The target is the adenylate kinase isoenzyme 6 homolog from Dikarya. Its binding site spans helices, strands and loops, and combines exposed backbone, nonpolar patches and groups of acidic and basic side chains.

Target sequence: MPSVTRSDPNIIITGTPGVGKSTHCEALASKTGLHHLNINDVVKKHSIGEASNDGNDPNTKIVDEDRLLDVIENDLEDGGQIIDWHACDLFPPRQIDLVAVIRCDNQILYDRLKARGYGEKKLQENLDCEIMEVLVQEARDAYEGEMVVELRSEKAEDVDGNVERIEEWIRSWKRDNGKEGGVEAKGEGGKKDEDDPMFLHG

Starting minibinder, 79 residues: SIRERAEEFLAELRRRGRIIDDDDDDDDPNEDAMFYALLAFLFRRKVNPILDANEELDEETEAIIEGYIEKFARIIRAR

In silico complex, binder last:
Amino acid sequence: MPSVTRSDPNIIITGTPGVGKSTHCEALASKTGLHHLNINDVVKKHSIGEASNDGNDPNTKIVDEDRLLDVIENDLEDGGQIIDWHACDLFPPRQIDLVAVIRCDNQILYDRLKARGYGEKKLQENLDCEIMEVLVQEARDAYEGEMVVELRSEKAEDVDGNVERIEEWIRSWKRDNGKEGGVEAKGEGGKKDEDDPMFLHG
Amino acid sequence: SIRERAEEFLAELRRRGRIIDDDDDDDDPNEDAMFYALLAFLFRRKVNPILDANEELDEETEAIIEGYIEKFARIIRAR
């Protein structure tokens, strides 16, 4: 099988609402120049899906998954996409290079969701998802274990540290796929693939 | 088959976990999305081990799986 043709990786950043997904995406995009692909924005911009009147919420929309994939197909083929969405299992595994699941302590998540104005029912349902590791397990079921990494984000400085770890992974990915121009990585001396399995293994 | 029905039921729960709100700049998923994501997770944990352990399903095992489908359908209706 040929190696990937894209010069930059496609990275999913996912997690329970309130853990800091978009903050990580924005920081990573700013530092790397990769494109922040906010899936909710794509759905809204391209009017993907139909208004759902199935329940009591007249403003809900059921995402047309096939159309969503069609709209972003060229972006994923080009590479360099930071995919920002809570649902990670829609995307073809062959087009995804890393899945970063952002995690947050239960008390901190509770406080963040309460500050957003979540009602008790919605707050408890989201907290239960984080407590039971629902999105982590969905990522591990959909992608190979070495592709999935859990990153904790509980303090502001955690974002910078997590982004730095993803940047290191990007450099390693480019080296492993022949995208860094063939010269040995400067300044990263001593790094070996064996360290990556310890950090990336779920 | 009951295996196919269970797989279809799980797939539908996962699809519903991807509902979004259309009404403003809020990037949060629809409040029902996490409810369905949790149901899909729980259903899978109950049913997939049974399906994975049995290449062929006897009538007793099929009834157990049918019971889970019905139980989760009732949870959805009661919400």

Every structure and outcome here is computed, and none rests on a measurement. Each candidate makes one or two replacements in the parent, the best binder so far.

## Candidate 1: Arg79Tyr

The binder's last residue, Arg79, forms a salt bridge with target Glu125 and lies against the like-charged Lys121. With tyrosine there, the candidate ranks worse. No reliable pose emerges, so the cause is uncertain, but the lost charge pair may outweigh any relief from repulsion.

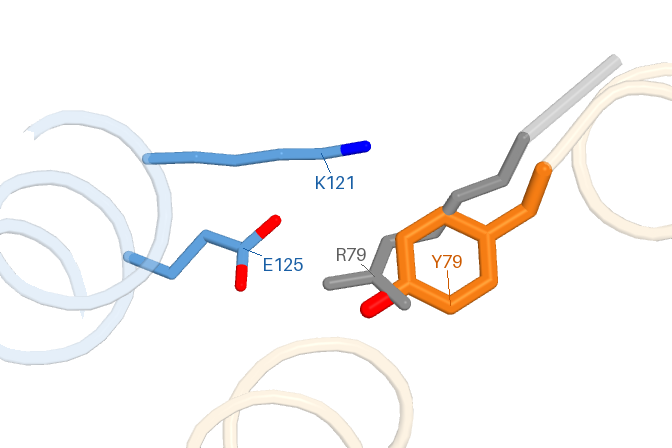
Arg79Tyr, overlaid on the parent's pose near target Lys121 and Glu125, with the old side chain gray, the new one orange and target residues blue. Here and below, any dashes link polar atoms that lie close in one sampled model; a bond that most other predictions lack is treated as absent in the text.

## Candidate 2: Ile20Val and Asp22Leu

Binder Ile20, in a strand, rests on target Val43 and Val63 and pairs its backbone with Lys61. Binder loop residue Asp22 grazes target Lys44. Predicted affinity decreases. The model cannot place this binder with confidence, and neither replacement can be blamed alone.

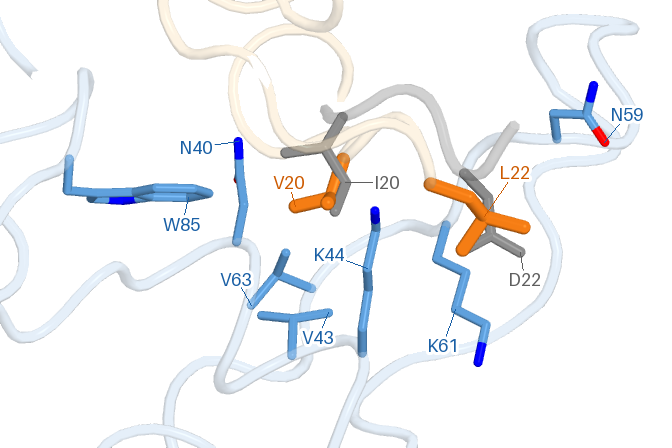
Ile20Val and Asp22Leu near target Val43, Lys44, Lys61 and Val63.

## Candidate 3: Arg18Ser and Arg44Leu

From a binder loop, Arg18 lies against target Trp85 and forms salt bridges with Glu65 and Asp89. Arg44, in the binder's second helix, pairs with target Glu138 and Asp141. The candidate is predicted to bind worse. Its pose is uncertain, although removing two cations from acidic surroundings is a plausible cause.

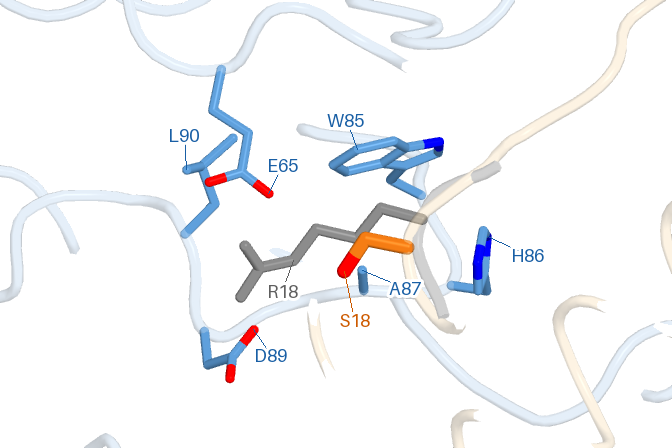
Arg18Ser, overlaid on the parent's pose near target Glu65, Trp85 and Asp89.

## Candidate 4: Ile19Ala and Asp23Asn

In the binder, strand residue Ile19 touches target Thr60, while loop residue Asp23 has no lasting partner. This candidate ranks far better and becomes the parent. Ala19 only brushes the target, and Asn23 gains a backbone hydrogen bond with target Lys44. Less bulk may let the strand settle, or less charge may suit the aspartate-rich loop; the two effects are not separated.

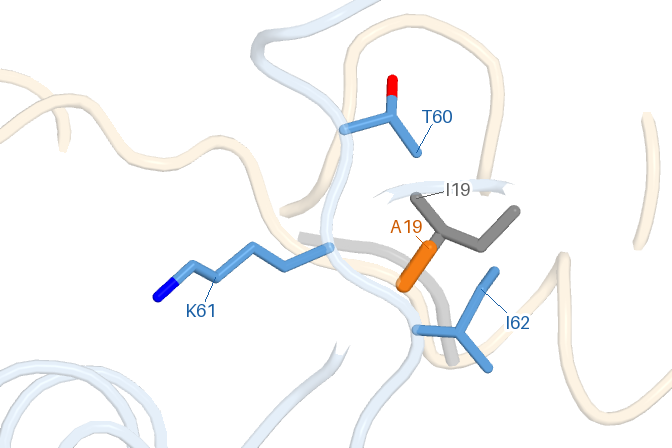
Ile19Ala beside target Thr60, Lys61 and Ile62.

## Candidate 5: Ile20Gln and Leu38Ile

Binder Ile20 now contacts target Val43, Lys44 and Lys61, and Leu38, in the binder's second helix, meets target Met132. The ranking is essentially unchanged, so the parent stays. Gln20 keeps the backbone pairing and hydrogen-bonds to target Asn40, while Ile38 reaches target Asp128, Cys129 and Met132. Both positions seem to allow some variation.

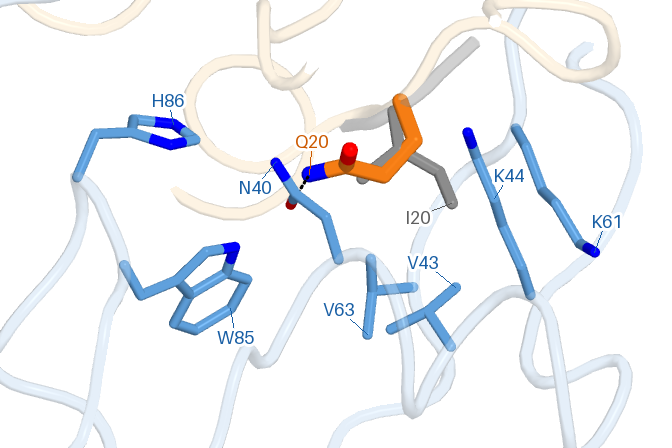
Ile20Gln among target Asn40, Val43, Lys44 and Lys61.

## Candidate 6: Met34Asn

Met34, in the binder's second helix, nestles among target Pro17, His86, Asn126 and Cys129. The modelled interface deteriorates with asparagine. The shorter side chain hydrogen-bonds to target Asn126 but loses Pro17 and His86, suggesting that a polar bond cannot make up for methionine's nonpolar reach.

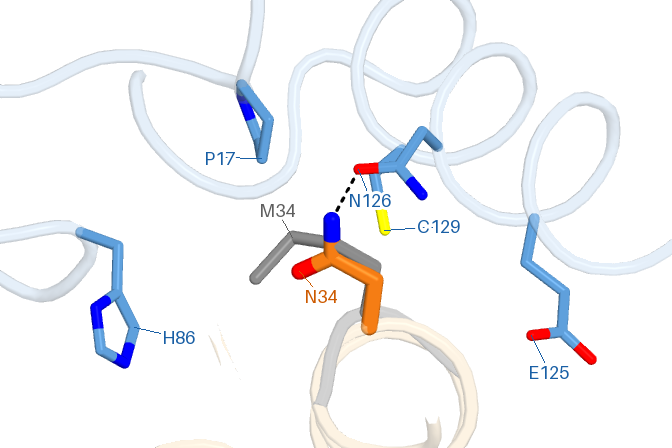
Met34Asn among target Pro17, His86, Asn126 and Cys129.

## Candidate 7: Ile20Val and Pro29Asp

Binder Ile20 lies against target Val43, Lys44 and Lys61, and binder loop residue Pro29 against target Pro17 and His86. Predicted affinity holds about level, and the parent is retained. Val20 preserves the strand pairing, while Asp29 keeps proline's partners and adds a backbone hydrogen bond with target Lys122. Valine's apparent tolerance here points tentatively to Asp22Leu as the liability in candidate 2.

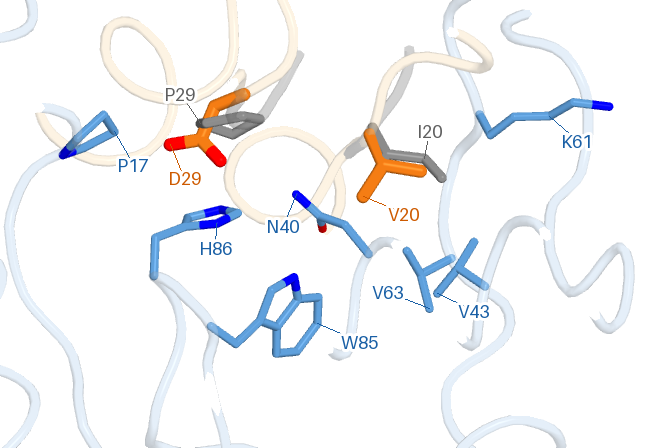
Ile20Val and Pro29Asp with target Pro17, Val43, Lys61 and His86.

## Candidate 8: Arg18Ala

Binder Arg18 bridges target Glu65 and Asp89 and leans on Trp85 and Ala87. The alanine variant ranks worse. Ala18 makes only glancing contact, and because this replacement stands alone, it supports a role for arginine's length and charge.

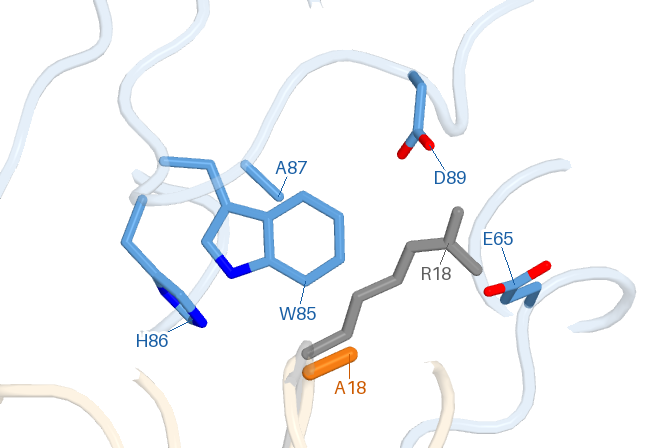
Arg18Ala near target Glu65, Trp85, Ala87 and Asp89.

## Candidate 9: Asn30Gly

Asn30, in the binder's long loop, hydrogen-bonds to target Thr60. Predicted affinity increases, and glycine is carried forward. Gly30 scarcely reaches Thr60, but binder Ala19 gains a backbone hydrogen bond with target His86, and binder Ile20 meets target Asn40. A smaller, more flexible residue may help the nearby strand seat itself.

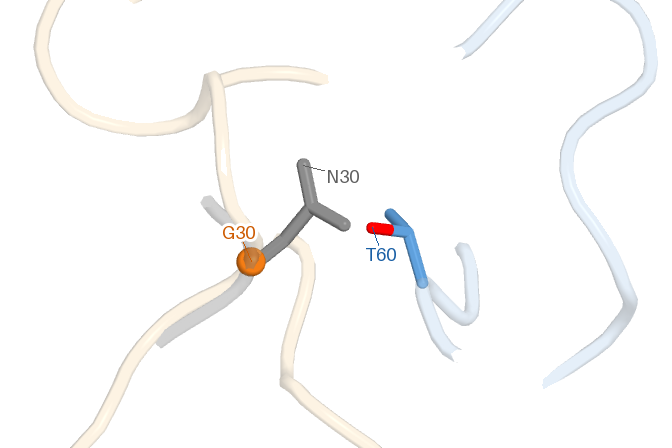
Asn30Gly beside target Thr60.

## Candidate 10: Asp24Gly and Ile75Leu

Binder loop residue Asp24 skims target Lys44, while Ile75, in the binder's third helix, has no consistent target contact. The modelled interface improves, and both replacements pass into the parent. Gly24 takes over the backbone bond to Lys44 from binder Asn23, and the loop gains hydrogen bonds with target Gly18 and Lys122. Loop flexibility is a likely reason, though Leu75, still without a partner, could contribute indirectly.

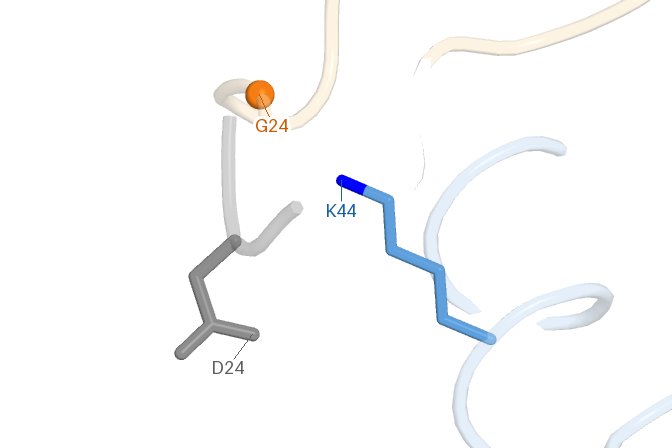
Asp24Gly beside target Lys44, with the old binder overlaid on the new pose.

## Candidate 11: Asp28Thr

In the binder loop, Asp28 forms a salt bridge with target Arg116 and hydrogen bonds with Tyr118 and Asn40. With threonine, the design is predicted to bind worse. Those bonds give way to faint contacts, which suggests that this basic region favors a carboxylate.

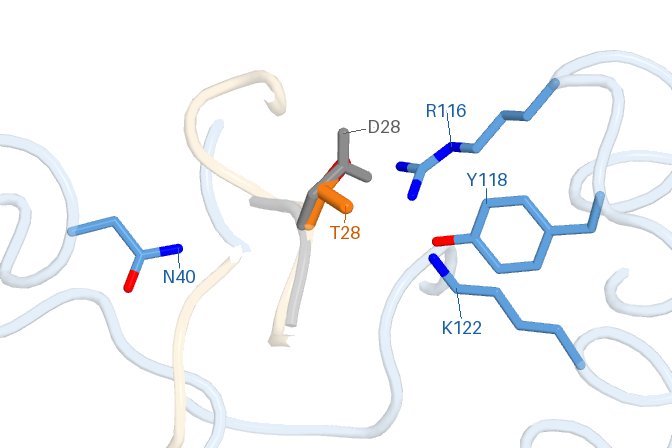
Asp28Thr near target Asn40, Arg116, Tyr118 and Lys122.

## Candidate 12: Asp27Glu and Phe35Lys

Binder loop residue Asp27 pairs with target Lys21 and Arg116 and bonds to the backbone of Gly18. Phe35, in the binder's second helix, rests on target Glu125. The combination ranks worse. Glu27 keeps both salt bridges but bonds to target Ser22 in place of Gly18, while Lys35 brings positive charge near target Lys121. Either the longer reach or the repulsion could be responsible.

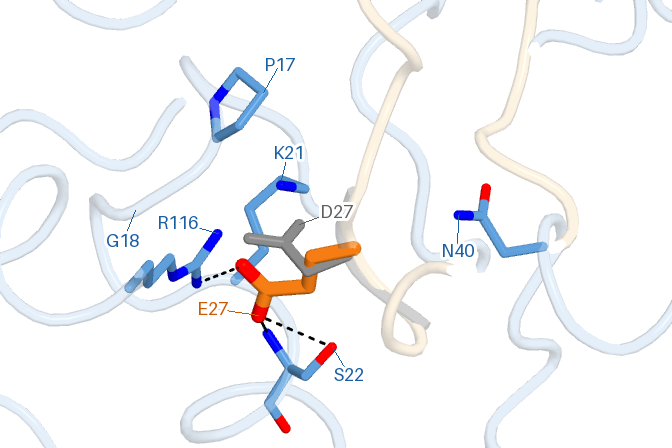
Asp27Glu among target Gly18, Lys21, Ser22 and Arg116.

## Candidate 13: Asp22Glu

Binder Asp22 now shares a backbone hydrogen bond with target Asn59 and lies against Lys61. The glutamate variant is predicted to bind better and becomes the parent. Glu22 has the same partners, so its own contacts do not explain the gain. Nearby, binder Arg18 gains backbone pairing with target Val63 and binder Ile20 reaches target Trp85, although some loop contacts disappear.

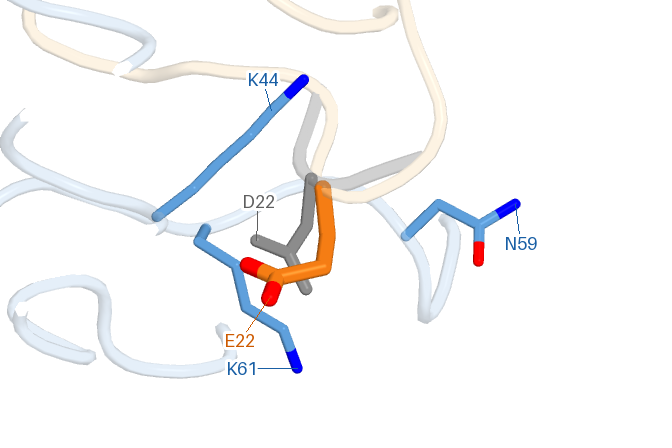
Asp22Glu near target Lys44, Asn59 and Lys61.

## Candidate 14: Arg14Lys and Gly30Leu

Arg14, in the binder's first helix, only grazes target Asp89, and binder Gly30 lightly contacts target Thr60 and Lys122. Predicted affinity decreases sharply. Lys14 forms a salt bridge with Asp89 and Leu30 presses on Thr60, but backbone pairing with target Val63 and Asn59 is lost. Bulk at position 30 may displace the loop, though the lysine could share the blame.

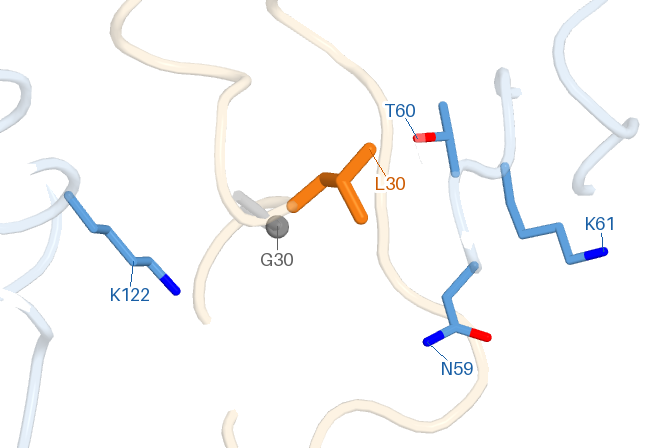
Gly30Leu near target Asn59, Thr60, Lys61 and Lys122.

## Candidate 15: Arg14Ser and Asp28Tyr

Binder Arg14 is marginally in touch with target Asp89, while binder Asp28 now has a salt bridge with target Lys122 and a backbone bond with Asn40. This candidate ranks far worse. Ser14 has no stable partner, and Tyr28 lies against target Tyr118 and Lys122, hydrogen-bonding to the latter. Losing the carboxylate would fit candidate 11, but a contribution from position 14 cannot be excluded.

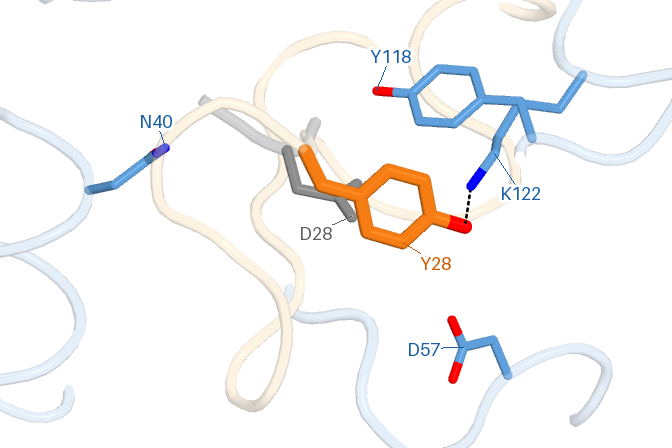
Asp28Tyr near target Asn40, Tyr118 and Lys122.

## Candidate 16: Asp26Thr and Arg79Trp

Binder loop residue Asp26 makes a backbone bond with target Asn38, close to the like-charged Asp41, and binder Arg79 still pairs with target Glu125. The modelled interface deteriorates greatly. Thr26 bonds to target Asn40 instead, and Trp79 contacts target Lys121 and Glu125 without a salt bridge. The missing charge pair echoes candidate 1, although either replacement may contribute.

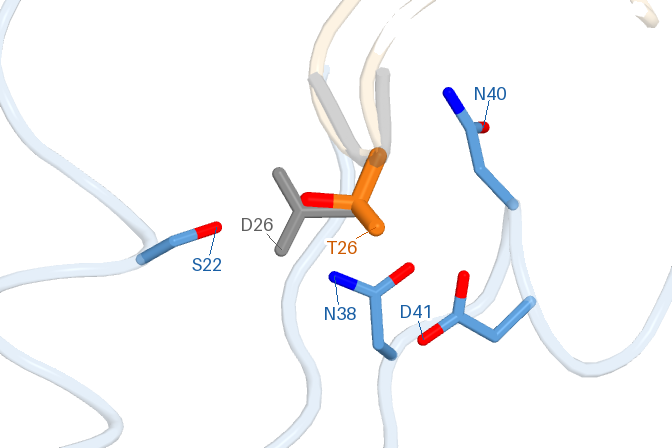
Asp26Thr near target Ser22, Asn38, Asn40 and Asp41.

## What the predictions favor

Candidate 13 is the best design overall and ranks far better than the start. It carries Ile19Ala, Asp22Glu, Asp23Asn, Asp24Gly, Asn30Gly and Ile75Leu.

Final sequence: SIRERAEEFLAELRRRGRAIDENGDDDDPGEDAMFYALLAFLFRRKVNPILDANEELDEETEAIIEGYIEKFARLIRAR

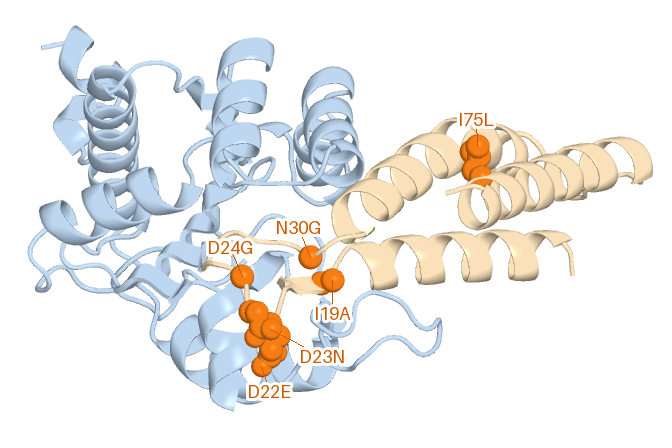
The final complex, with the target pale blue, the binder pale orange and side chains that differ from the start as orange spheres.

The predictions favor a binder that matches charge locally. It offers arginine at position 18 to target Glu65 and Asp89, arginine at 79 to target Glu125, and aspartates at 27 and 28 to target Lys21, Arg116 and Lys122. Binder Arg44 pairs with target Asp141, though neither it nor binder Asp27 is tested alone.

Packing and backbone bonds complete the modelled interface. Binder position 34 favors a long nonpolar side chain against target Pro17 and His86, while binder Leu38 and Phe41 cover target Met132. Binder position 20 can pair its backbone with target Lys61 as isoleucine, valine or glutamine. Around that strand, the preferred binder has glutamate at 22, glycine at 30 and, on the evidence of paired replacements, small or neutral residues at 19, 23 and 24.

The predictions argue against shrinking binder Arg18 or Met34 and against removing the charge at 28 or 79. Less certainly, they also disfavor bulk at 30, a cation at 35 and replacement of binder Arg14 or Asp26.